The target is a bacterial bifunctional deaminase-reductase C-terminal domain-containing protein.

Target sequence: MSEKRKLLFYGAMSIDGYLAREDHRLDWLIGTEGEEETSYDTFYASVDTLIMGRNTYEQVLQLSPDGFPYEGKTCYIMSRTLQDSLEGTHIIREDVLSFVKKLKNETGRNIWIVGGGGLLQSFIKERLVDELFLQIVPVIIGRGIPLFSPADLESRFSLQEVNQYKQIAEMHFILKEEDH

Starting minibinder: RRPYALDFALFFWPFALHIISKYKKEAEKTGDPEVVKEASKEAREEIRAKFDEFLEEAKEEDEQ

Folding the sequences together gives this model.
Amino acid sequence: MSEKRKLLFYGAMSIDGYLAREDHRLDWLIGTEGEEETSYDTFYASVDTLIMGRNTYEQVLQLSPDGFPYEGKTCYIMSRTLQDSLEGTHIIREDVLSFVKKLKNETGRNIWIVGGGGLLQSFIKERLVDELFLQIVPVIIGRGIPLFSPADLESRFSLQEVNQYKQIAEMHFILKEEDH
Amino acid sequence: RRPYALDFALFFWPFALHIISKYKKEAEKTGDPEVVKEASKEAREEIRAKFDEFLEEAKEEDEQ
């Protein structure tokens, strides 16, 4: 029997928890020794469904003029304003949290929350992100755009695995069940 | 306007890893270890070019 689908996040940060510099640069991240050896291929094979906001969808298109890069995956774009999208992608205009909860109750492979920050924050707040694959690169940048925005919430995860890919420390966290 | 940098940062790193994966898989079809070795360099050149494109657009947004 197939198990219910899990919602996964895959990303990187500095030692001090930042995604990017304040001026949007990713110079501290791109080219990190080990980027060619990560778990990405295994992770990508484990998902059949992507969720993204309109901004992320448009940025993916902008950077991929020759075609949508995530071939063979079902892609849901969370937007009430987007009019059209590429064949094989689906615009979702209904309540995002209700849709995602229904999707997670279906059988299939896992779901990847690609972006944006607002969607990710909402999913974390609602305890919808089941697993985190976090890659820490060996740099403190001191200031920037945080991966996890300050919020009045607390979520506990179990550490499943730690892998070293040269200069990348990857941590696999699984959301803990609430005790009652 | 949209918080373009936050959305970009969340998706770009896995997107870059996706590019690396595609170059590696294509090179592996040749069966030639030297082609596989060179695939990482080609992938990094593409990643850098796409990142520079984003940086140019982000500077324009900030100046408005």
């Amino acid at each position: 029997m197939s198990e219910k689908r899990k919602l996964l996040f895959y990303g990187a940060m500095s030692i001090d928890g930042y995604l990017a510099r304040e001026d949007h640069r990713l110079d501290w991240l791109i080219g990190t020794e080990g980027e060619e050896e990560t778990s990405y291929d295994t992770f990508y094979a484990s998902v059949d469904t992507l969720i993204m906001g309109r901004n992320t969808y448009e940025q993916v298109l902008q950077l991929s003029p020759d075609g949508f890069p995530y071939e063979g995956k079902t892609c849901y774009i969370m937007s009430r304003t987007l009019q059209d999208s590429l064949e094989g992608t689906h615009i979702i205009r209904e309540d995002v949290l209700s849709f995602v909860k229904k999707l997670k109750n279906e059988t299939g492979r896992n779901i990847w929350i690609v972006g944006g920050g607002g969607l990710l924050q909402s999913f974390i707040k609602e305890r919808l992100v089941d697993e985190l694959f976090l890659q820490i690169v060996p740099v403190i940048i001191g200031r920037g755009i945080p991966l996890f925005s300050p919020a009045d919430l607390e979520s506990r995860f179990s550490l499943q695995e730690v892998n070293q890919y040269k200069q990348i420390a990857e941590m696999h966290f699984i959301l803990k069940e609430e005790d009652h | 306007r949209r918080p373009y940098a936050l959305d970009f940062a969340l998706f770009f790193w896995p997107f870059a890893l996706h590019i690396i994966s595609k170059y590696k898989k294509e090179a592996e079809k040749t069966g030639d270890p030297e082609v596989v070795k060179e695939a990482s360099k080609e992938a990094r050149e593409e990643i850098r070019a796409k990142f520079d494109e984003f940086l140019e657009e982000a500077k324009e947004e900030d100046e408005q």

All structures are computed, and effects on binding are judged from the predicted interfaces rather than measured.

The first trial makes two substitutions in the binder's first helix, A9S and F11I. A9 rests against target L19, and F11 against target T56, Q59, V60 and L63. Together they leave predicted binding essentially as it was. S9 adds a hydrogen bond to target H24 and I11 trades target V60 for V114, while binder D7 loses its bond to target N55. Gains and losses may cancel, and the starting sequence remains the working design.

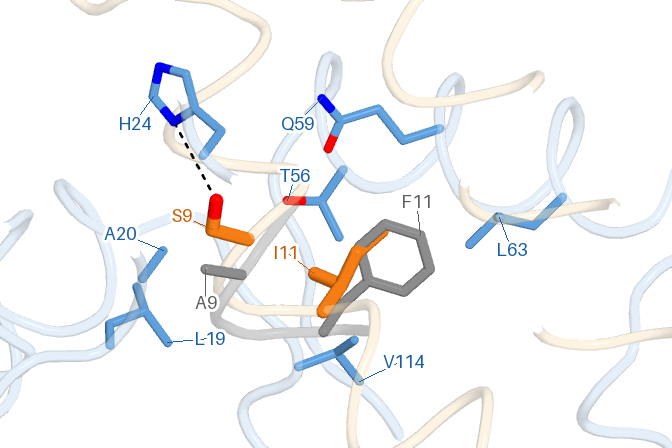
F11I and A9S, with old side chains in gray, new ones in orange, and target residues including L19, H24 and V114 in blue. In every panel, a dashed line is a polar contact in that particular model; a bond that most other predictions lack is treated as absent in the text.

The second trial pairs A5L, at an alanine touching target H24, with F11L. Modelled in complex with the target, this variant is seemingly a stronger binder. L5 still meets H24, L11 keeps the phenylalanine's partners, and binder F8 now reaches target Q59 and L63. Leucine may cover the histidine better or let neighbouring side chains settle. Both substitutions enter the working design.

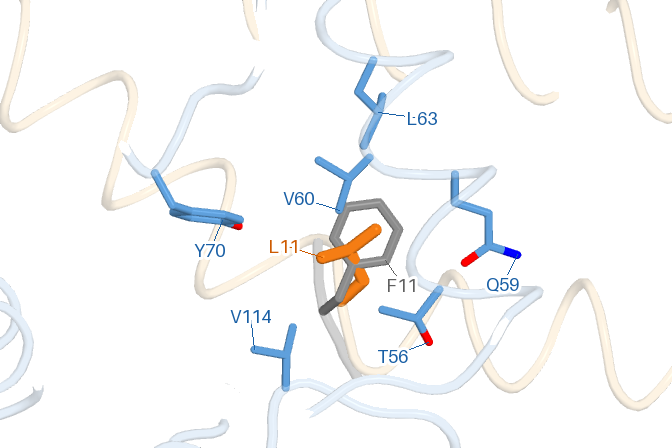
F11L among target T56, Q59, V60 and L63.

Next come R2Q, D7Q and K24M. Binder R2 grazes target H24, D7 hydrogen-bonds to target N55 and the G117 backbone, and K24 bonds to the backbone of target E36. Predicted binding worsens. Q2 remains peripheral, Q7 retains only contact with target G116, and M24 has no steady partner. The combined loss of hydrogen bonds may be responsible, and the substitutions are dropped.

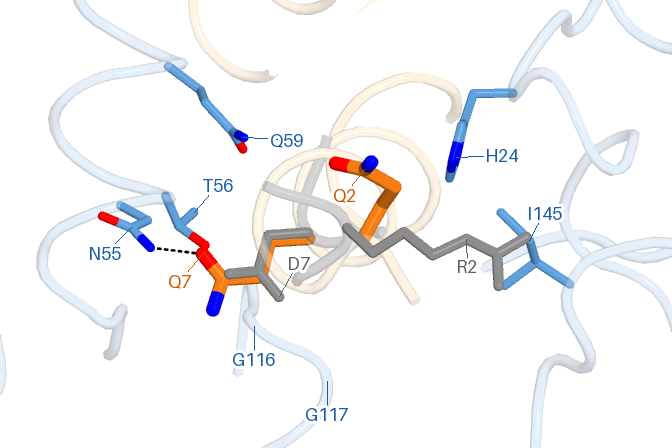
D7Q and R2Q near target H24, N55, G116 and G117.

The fourth trial combines H18I and E57Q. Binder H18 lies among target Y40, Y44 and Y70, hydrogen-bonding to Y40 and the P69 backbone, while E57, in the binder's second helix, bonds to target Q62. Modelled binding is impaired, so neither is kept. Q57 preserves its bond, but I18 only touches Y40 and Y70. The likely cost is isoleucine's lack of a polar group.

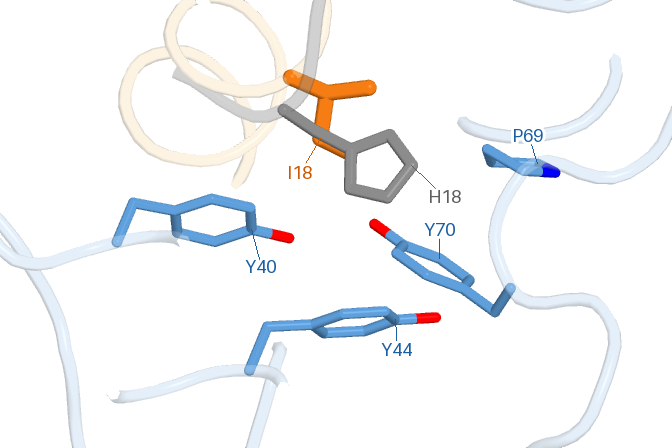
H18I beside target Y40, Y44, P69 and Y70.

Y4F and D7Y alter the binder tyrosine lying against target N55 and Q59 and the aspartate bonded to target N55 and G117. Compared with the working design, predicted affinity shows little change. F4 extends to target E58 and Q62, while Y7 meets target L19, G117 and I145 and bonds to S149. These contacts may compensate for the aspartate's, and the working design stands.

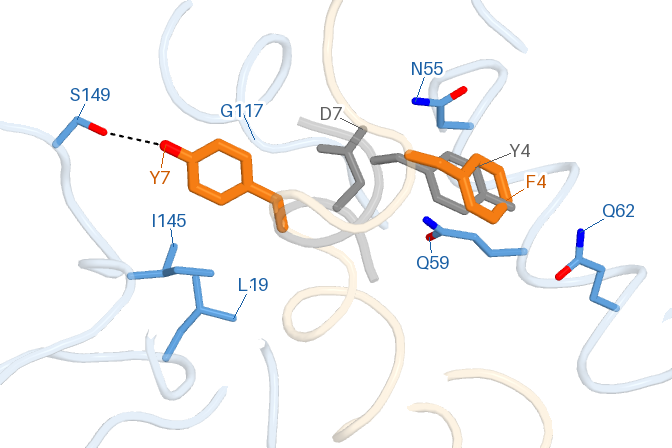
D7Y and Y4F with target L19, N55, Q59, I145 and S149.

The sixth trial introduces D7S, L10Y and F51E. Besides the same aspartate, it changes binder L10, which sits among target F9, L19, G116 and L120, and F51, which covers target R25, L26 and I30. In their presence, modelled binding appears enhanced. Binder Y10 keeps the leucine's partners and hydrogen-bonds to the backbone of target P146 and L147. S7 bonds to target Q59, and E51 forms a salt bridge with target R25 and a bond to the L26 backbone. Tyrosine plausibly suits a hydrophobic pocket edged with polar backbone, although the credit cannot be divided. All three are carried forward.

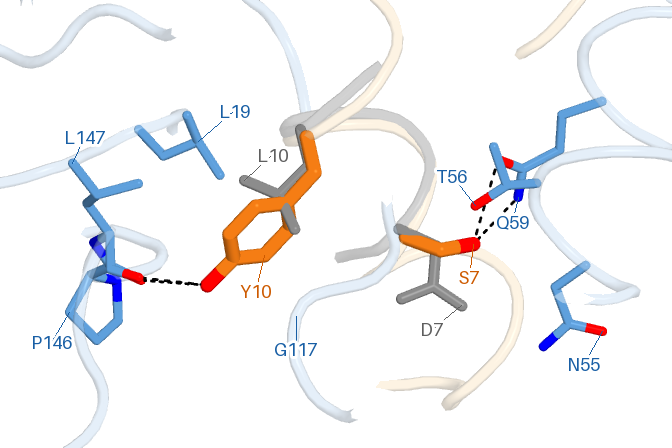
L10Y and D7S near target L19, Q59, P146 and L147.

S7P, L11M and S40L follow. Binder S7 bonds to target Q59, L11 lies along the target helix from T56 to L63, and S40 brushes target E36. Their net effect is to leave predicted binding where it was, and none is adopted. P7 makes only glancing contacts, M11 adds target V114, and L40 settles against E36. The extra packing may offset the lost hydrogen bond.

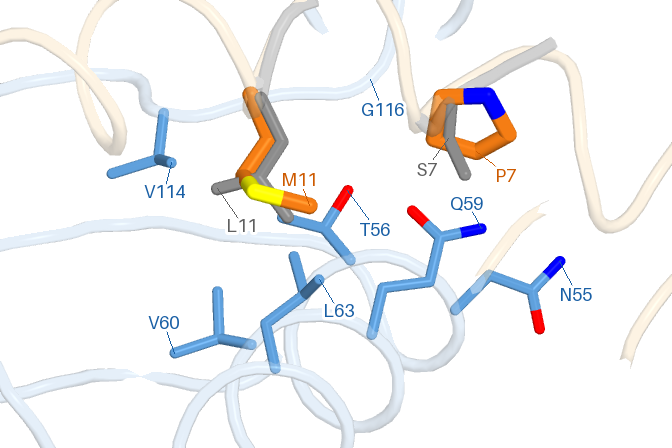
L11M and S7P with target T56, Q59, V60, L63 and V114.

The eighth trial makes L6Y, at a leucine touching target I145, and H18R, at the histidine among the target's tyrosines. The modelled variant seems no different as a binder and is set aside. Y6 adds target H24, while R18 lies against target Y40 and P69 and keeps the bond to the P69 backbone. Arginine can donate a hydrogen bond where isoleucine cannot, which may explain its tolerance here.

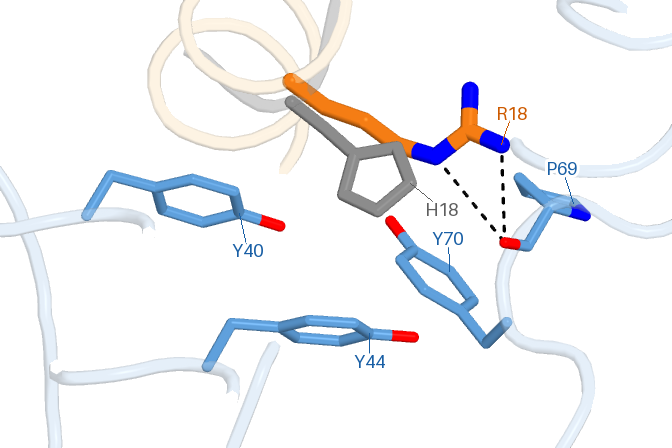
H18R beside target Y40, Y44, P69 and Y70.

The ninth trial combines F8E, L55Q and E57H. Binder F8 touches target L63 and bonds through its backbone to Q59, L55 rests on target H24 and R25, and E57 bonds to target Q62. Predicted binding worsens sharply. Q55 and H57 both add hydrogen bonds, but E8 meets only Q59, and binder Y4 and L11 lose target Q59 and L63 respectively. Exchanging hydrophobic side chains for polar ones probably costs more than the bonds return. The working design is unchanged.

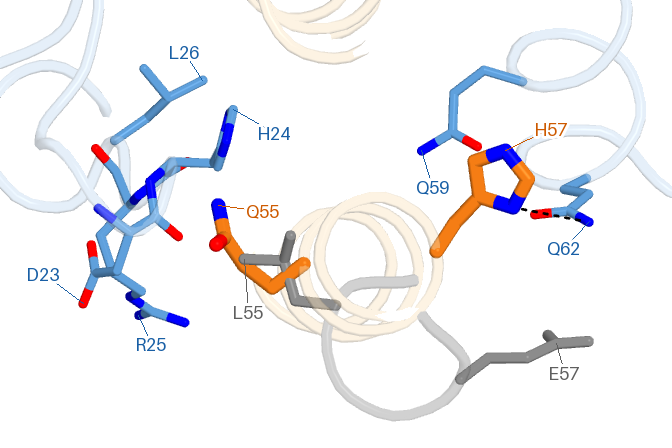
L55Q and E57H near target H24, R25, Q59 and Q62.

R1M, L17K and R48K come next. Binder R1 has no steady partner, L17 lies against target Y10 and Y40, and R48 touches target I30 and bonds to its backbone. Computed binding is impaired, and the set is dropped. K17 hydrogen-bonds to target T38 and the E35 backbone but leaves target Y10, K48 sits near target R25, and M1 remains free. Either a charge in an aromatic patch or repulsion between K48 and R25 could account for this.

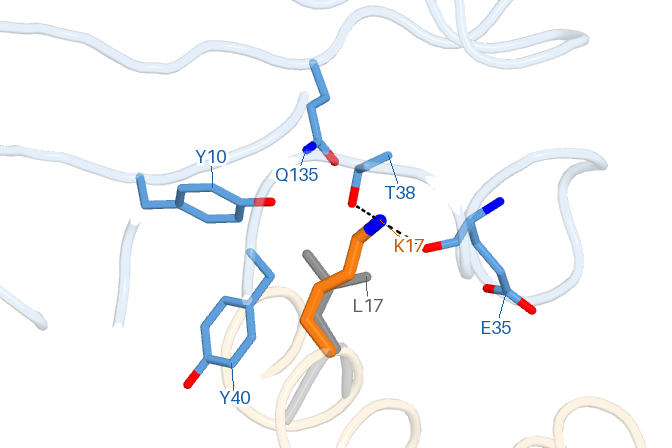
L17K among target Y10, E35, T38 and Y40.

The eleventh trial repeats R1M with R48E, again replacing the arginine on target I30. Predicted affinity is about that of the working design, which is retained. M1 skims target H24, and E48 scarcely reaches I30. The arginine's contacts thus seem dispensable, pointing to one or both lysines as the previous trial's liability.

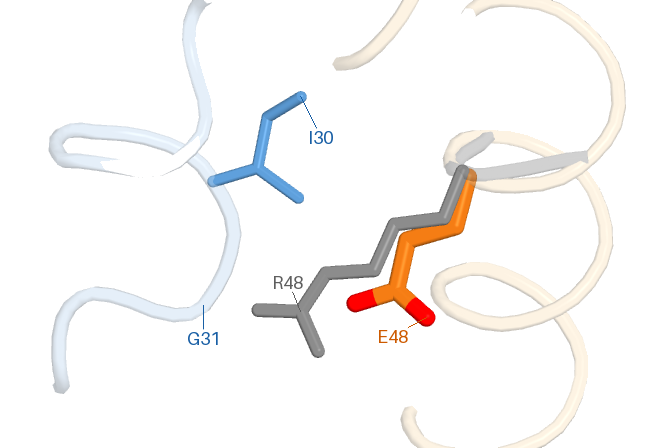
R48E near target I30 and G31.

P14I and I20V change the binder proline resting on target W112 and the isoleucine against target E35 and E36. With both present, modelled binding appears greatly diminished, and neither is kept. I14 adds target Y10 and V20 loses E35, while the binder's own Y10 loses target G116, G117 and L120. Extra bulk at position 14 may shift that tyrosine in its pocket.

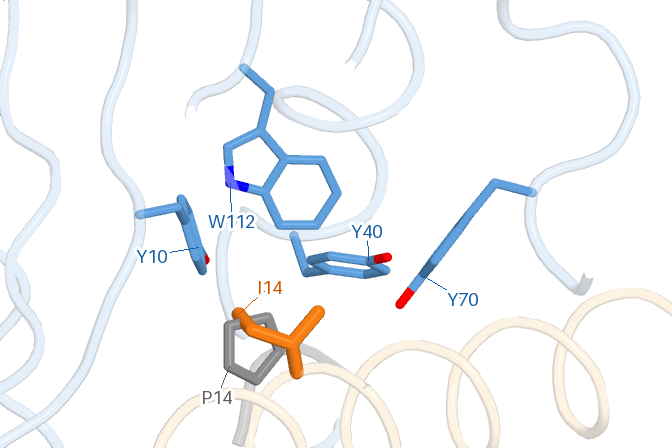
P14I with target Y10, Y40, Y70 and W112.

The thirteenth trial makes F8T, Y10F and S21R. Binder F8 contacts target Q59 and L63, binder Y10 bonds to the target backbone at P146 and L147, and S21 bonds to target D41. The combination greatly reduces predicted binding and is discarded. T8 only grazes Q59, and F10 stays in the pocket without the hydrogen bonds, although R21 gains a salt bridge to D41. Losing the ring at 8 or the hydroxyl at 10 is the likeliest cause.

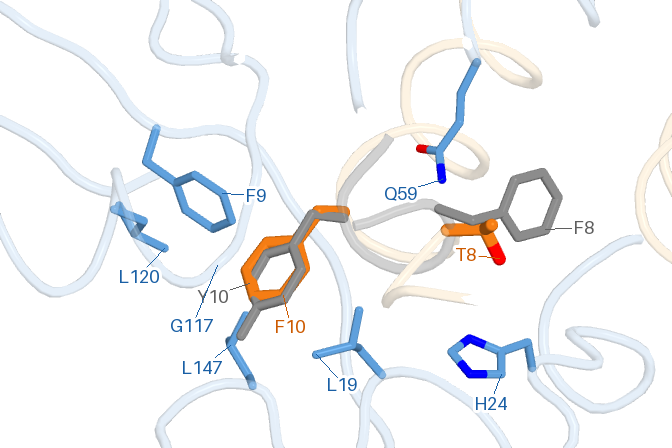
Y10F and F8T with target F9, L19, Q59, L120 and L147.

R2N, S7D and E51H follow. Binder R2 has no lasting contact, S7 bonds to target Q59, and E51 engages target R25 and the L26 backbone. In the modelled complex, this variant seems the stronger binder. N2 brushes target H24, and the restored D7 bonds again to target N55 and G117. H51 keeps the L26 bond while lying against target R25, L26 and I30, so it may unite phenylalanine's packing with glutamate's hydrogen bonding. Its share cannot be separated from the aspartate's, and all three join the working design.

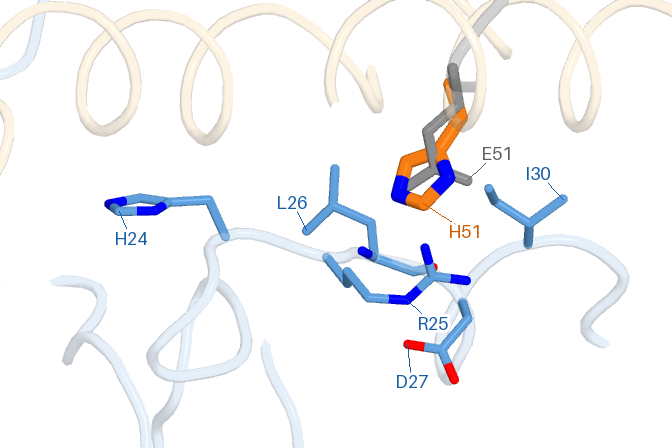
E51H beside target R25, L26 and I30.

The fifteenth trial pairs L5N, at the leucine on target H24, with P14Y, at the proline on target W112. Predicted binding falls steeply, and the pair is rejected. N5 stays on H24, while Y14 adds target F9, Y10 and V114, but binder D7 loses its bond to target G117 and D52 its salt bridge to target R25. As with isoleucine, a larger residue at 14 seems to gain local contacts while unsettling others.

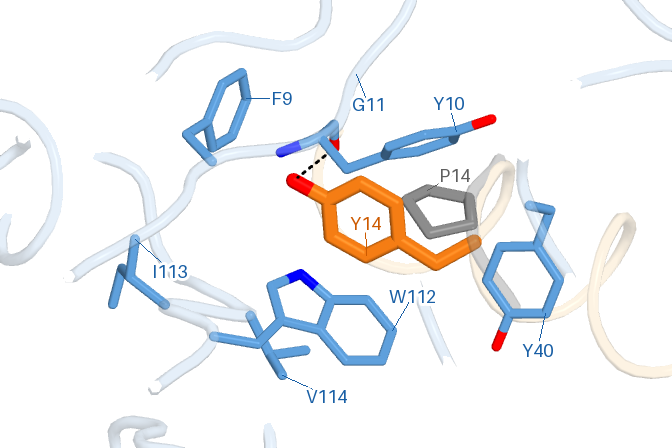
P14Y among target F9, Y10, W112 and V114.

Next are F8I, F12R and K24F. Binder F8 meets target Q59 and L63, F12 spans target L26, I30 and L63, and K24 bonds to the backbone of target E36. Computed binding is severely impaired. I8 lies against target N55 and Q59, R12 bonds to the target H24 backbone but gives up I30 and L63, and F24 touches E36 without bonding. Uncovering the target's aliphatic side chains is a plausible cause, and the working design stands.

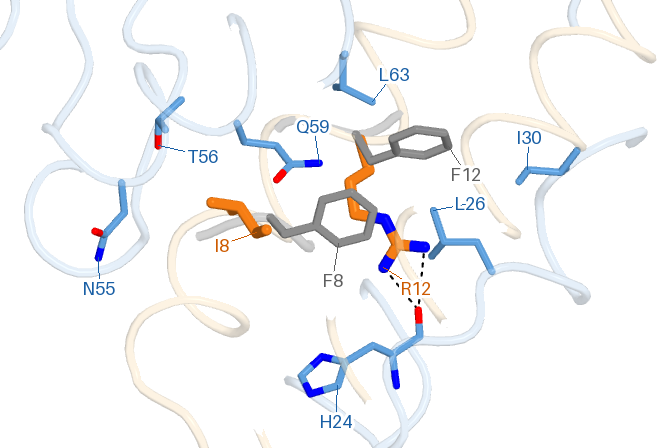
F8I and F12R near target H24, L26, I30, Q59 and L63.

A9T and L17F enlarge the binder alanine on target L19 and the leucine against target Y10, E35 and Y40. Relative to the working design, the variant shows a loss of predicted affinity and is not kept. T9 adds target A20 and H24, and F17 adds target T38 and Q135, while binder F12 loses target I30. Crowding is possible, but the contacts do not clearly explain the result.

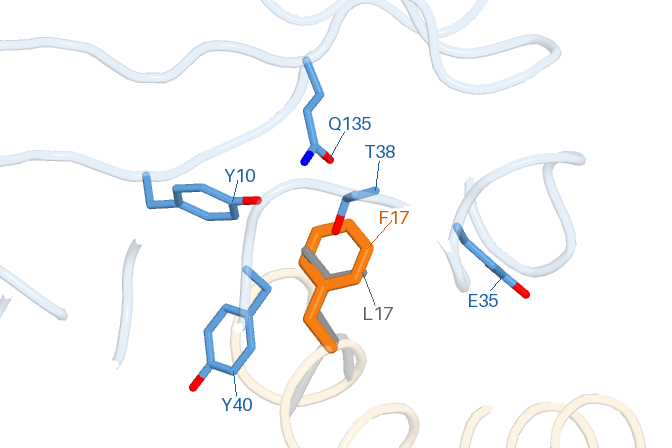
L17F among target Y10, E35, T38, Y40 and Q135.

The eighteenth trial combines F12G, F54I and E57P. Binder F12 covers target L26, I30 and L63, F54 lies on target Q59, Q62 and L63, and E57 bonds to Q62. In their presence, modelled binding appears much diminished, and they are dropped. I54 keeps the same partners, but G12 hardly reaches L26 and P57 makes no steady contact. Besides removing contacts, glycine and proline may destabilize the binder's helices.

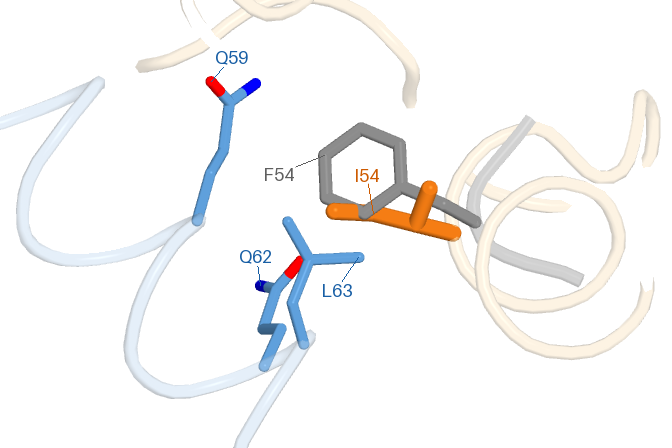
F54I beside target Q59, Q62 and L63.

The best design overall is that of the fourteenth trial, which is predicted to bind far better than the start and differs from it by R2N, A5L, L10Y, F11L and F51H.

Final sequence: RNPYLLDFAYLFWPFALHIISKYKKEAEKTGDPEVVKEASKEAREEIRAKHDEFLEEAKEEDEQ

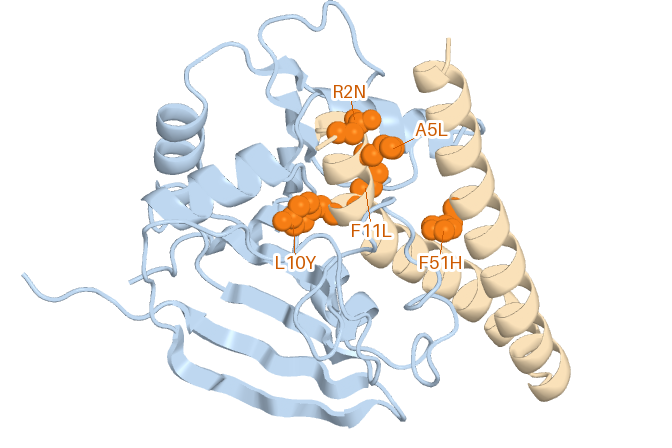
The final complex, with the target in pale blue, the binder in pale orange, and side chains that differ from the start as orange spheres.

The predictions favor a largely hydrophobic first helix with well-placed hydrogen bonds, although each preference is inferred from grouped substitutions. Binder position 10 suits tyrosine, with its ring against target F9, L19 and L120 and a bond to the L147 backbone. Phenylalanines at 8 and 12 cover target L63, L26 and I30. Position 14 favors compact proline against target W112, 17 favors leucine, and 18 a hydrogen-bond donor for the target P69 backbone. Aspartate at 7 and leucine at 11 serve well, though both positions tolerate alternatives. Binder W13, bonded to target Q135, is part of the interface but untested. On the second helix, histidine at 51 offers both packing and a bond to the target L26 backbone.

The predictions disfavor variants that enlarge binder positions 14 or 17, remove the rings at 8 or 12, or put charges into these hydrophobic sites. Added contacts are no assurance of better predicted binding, particularly when established ones are lost elsewhere.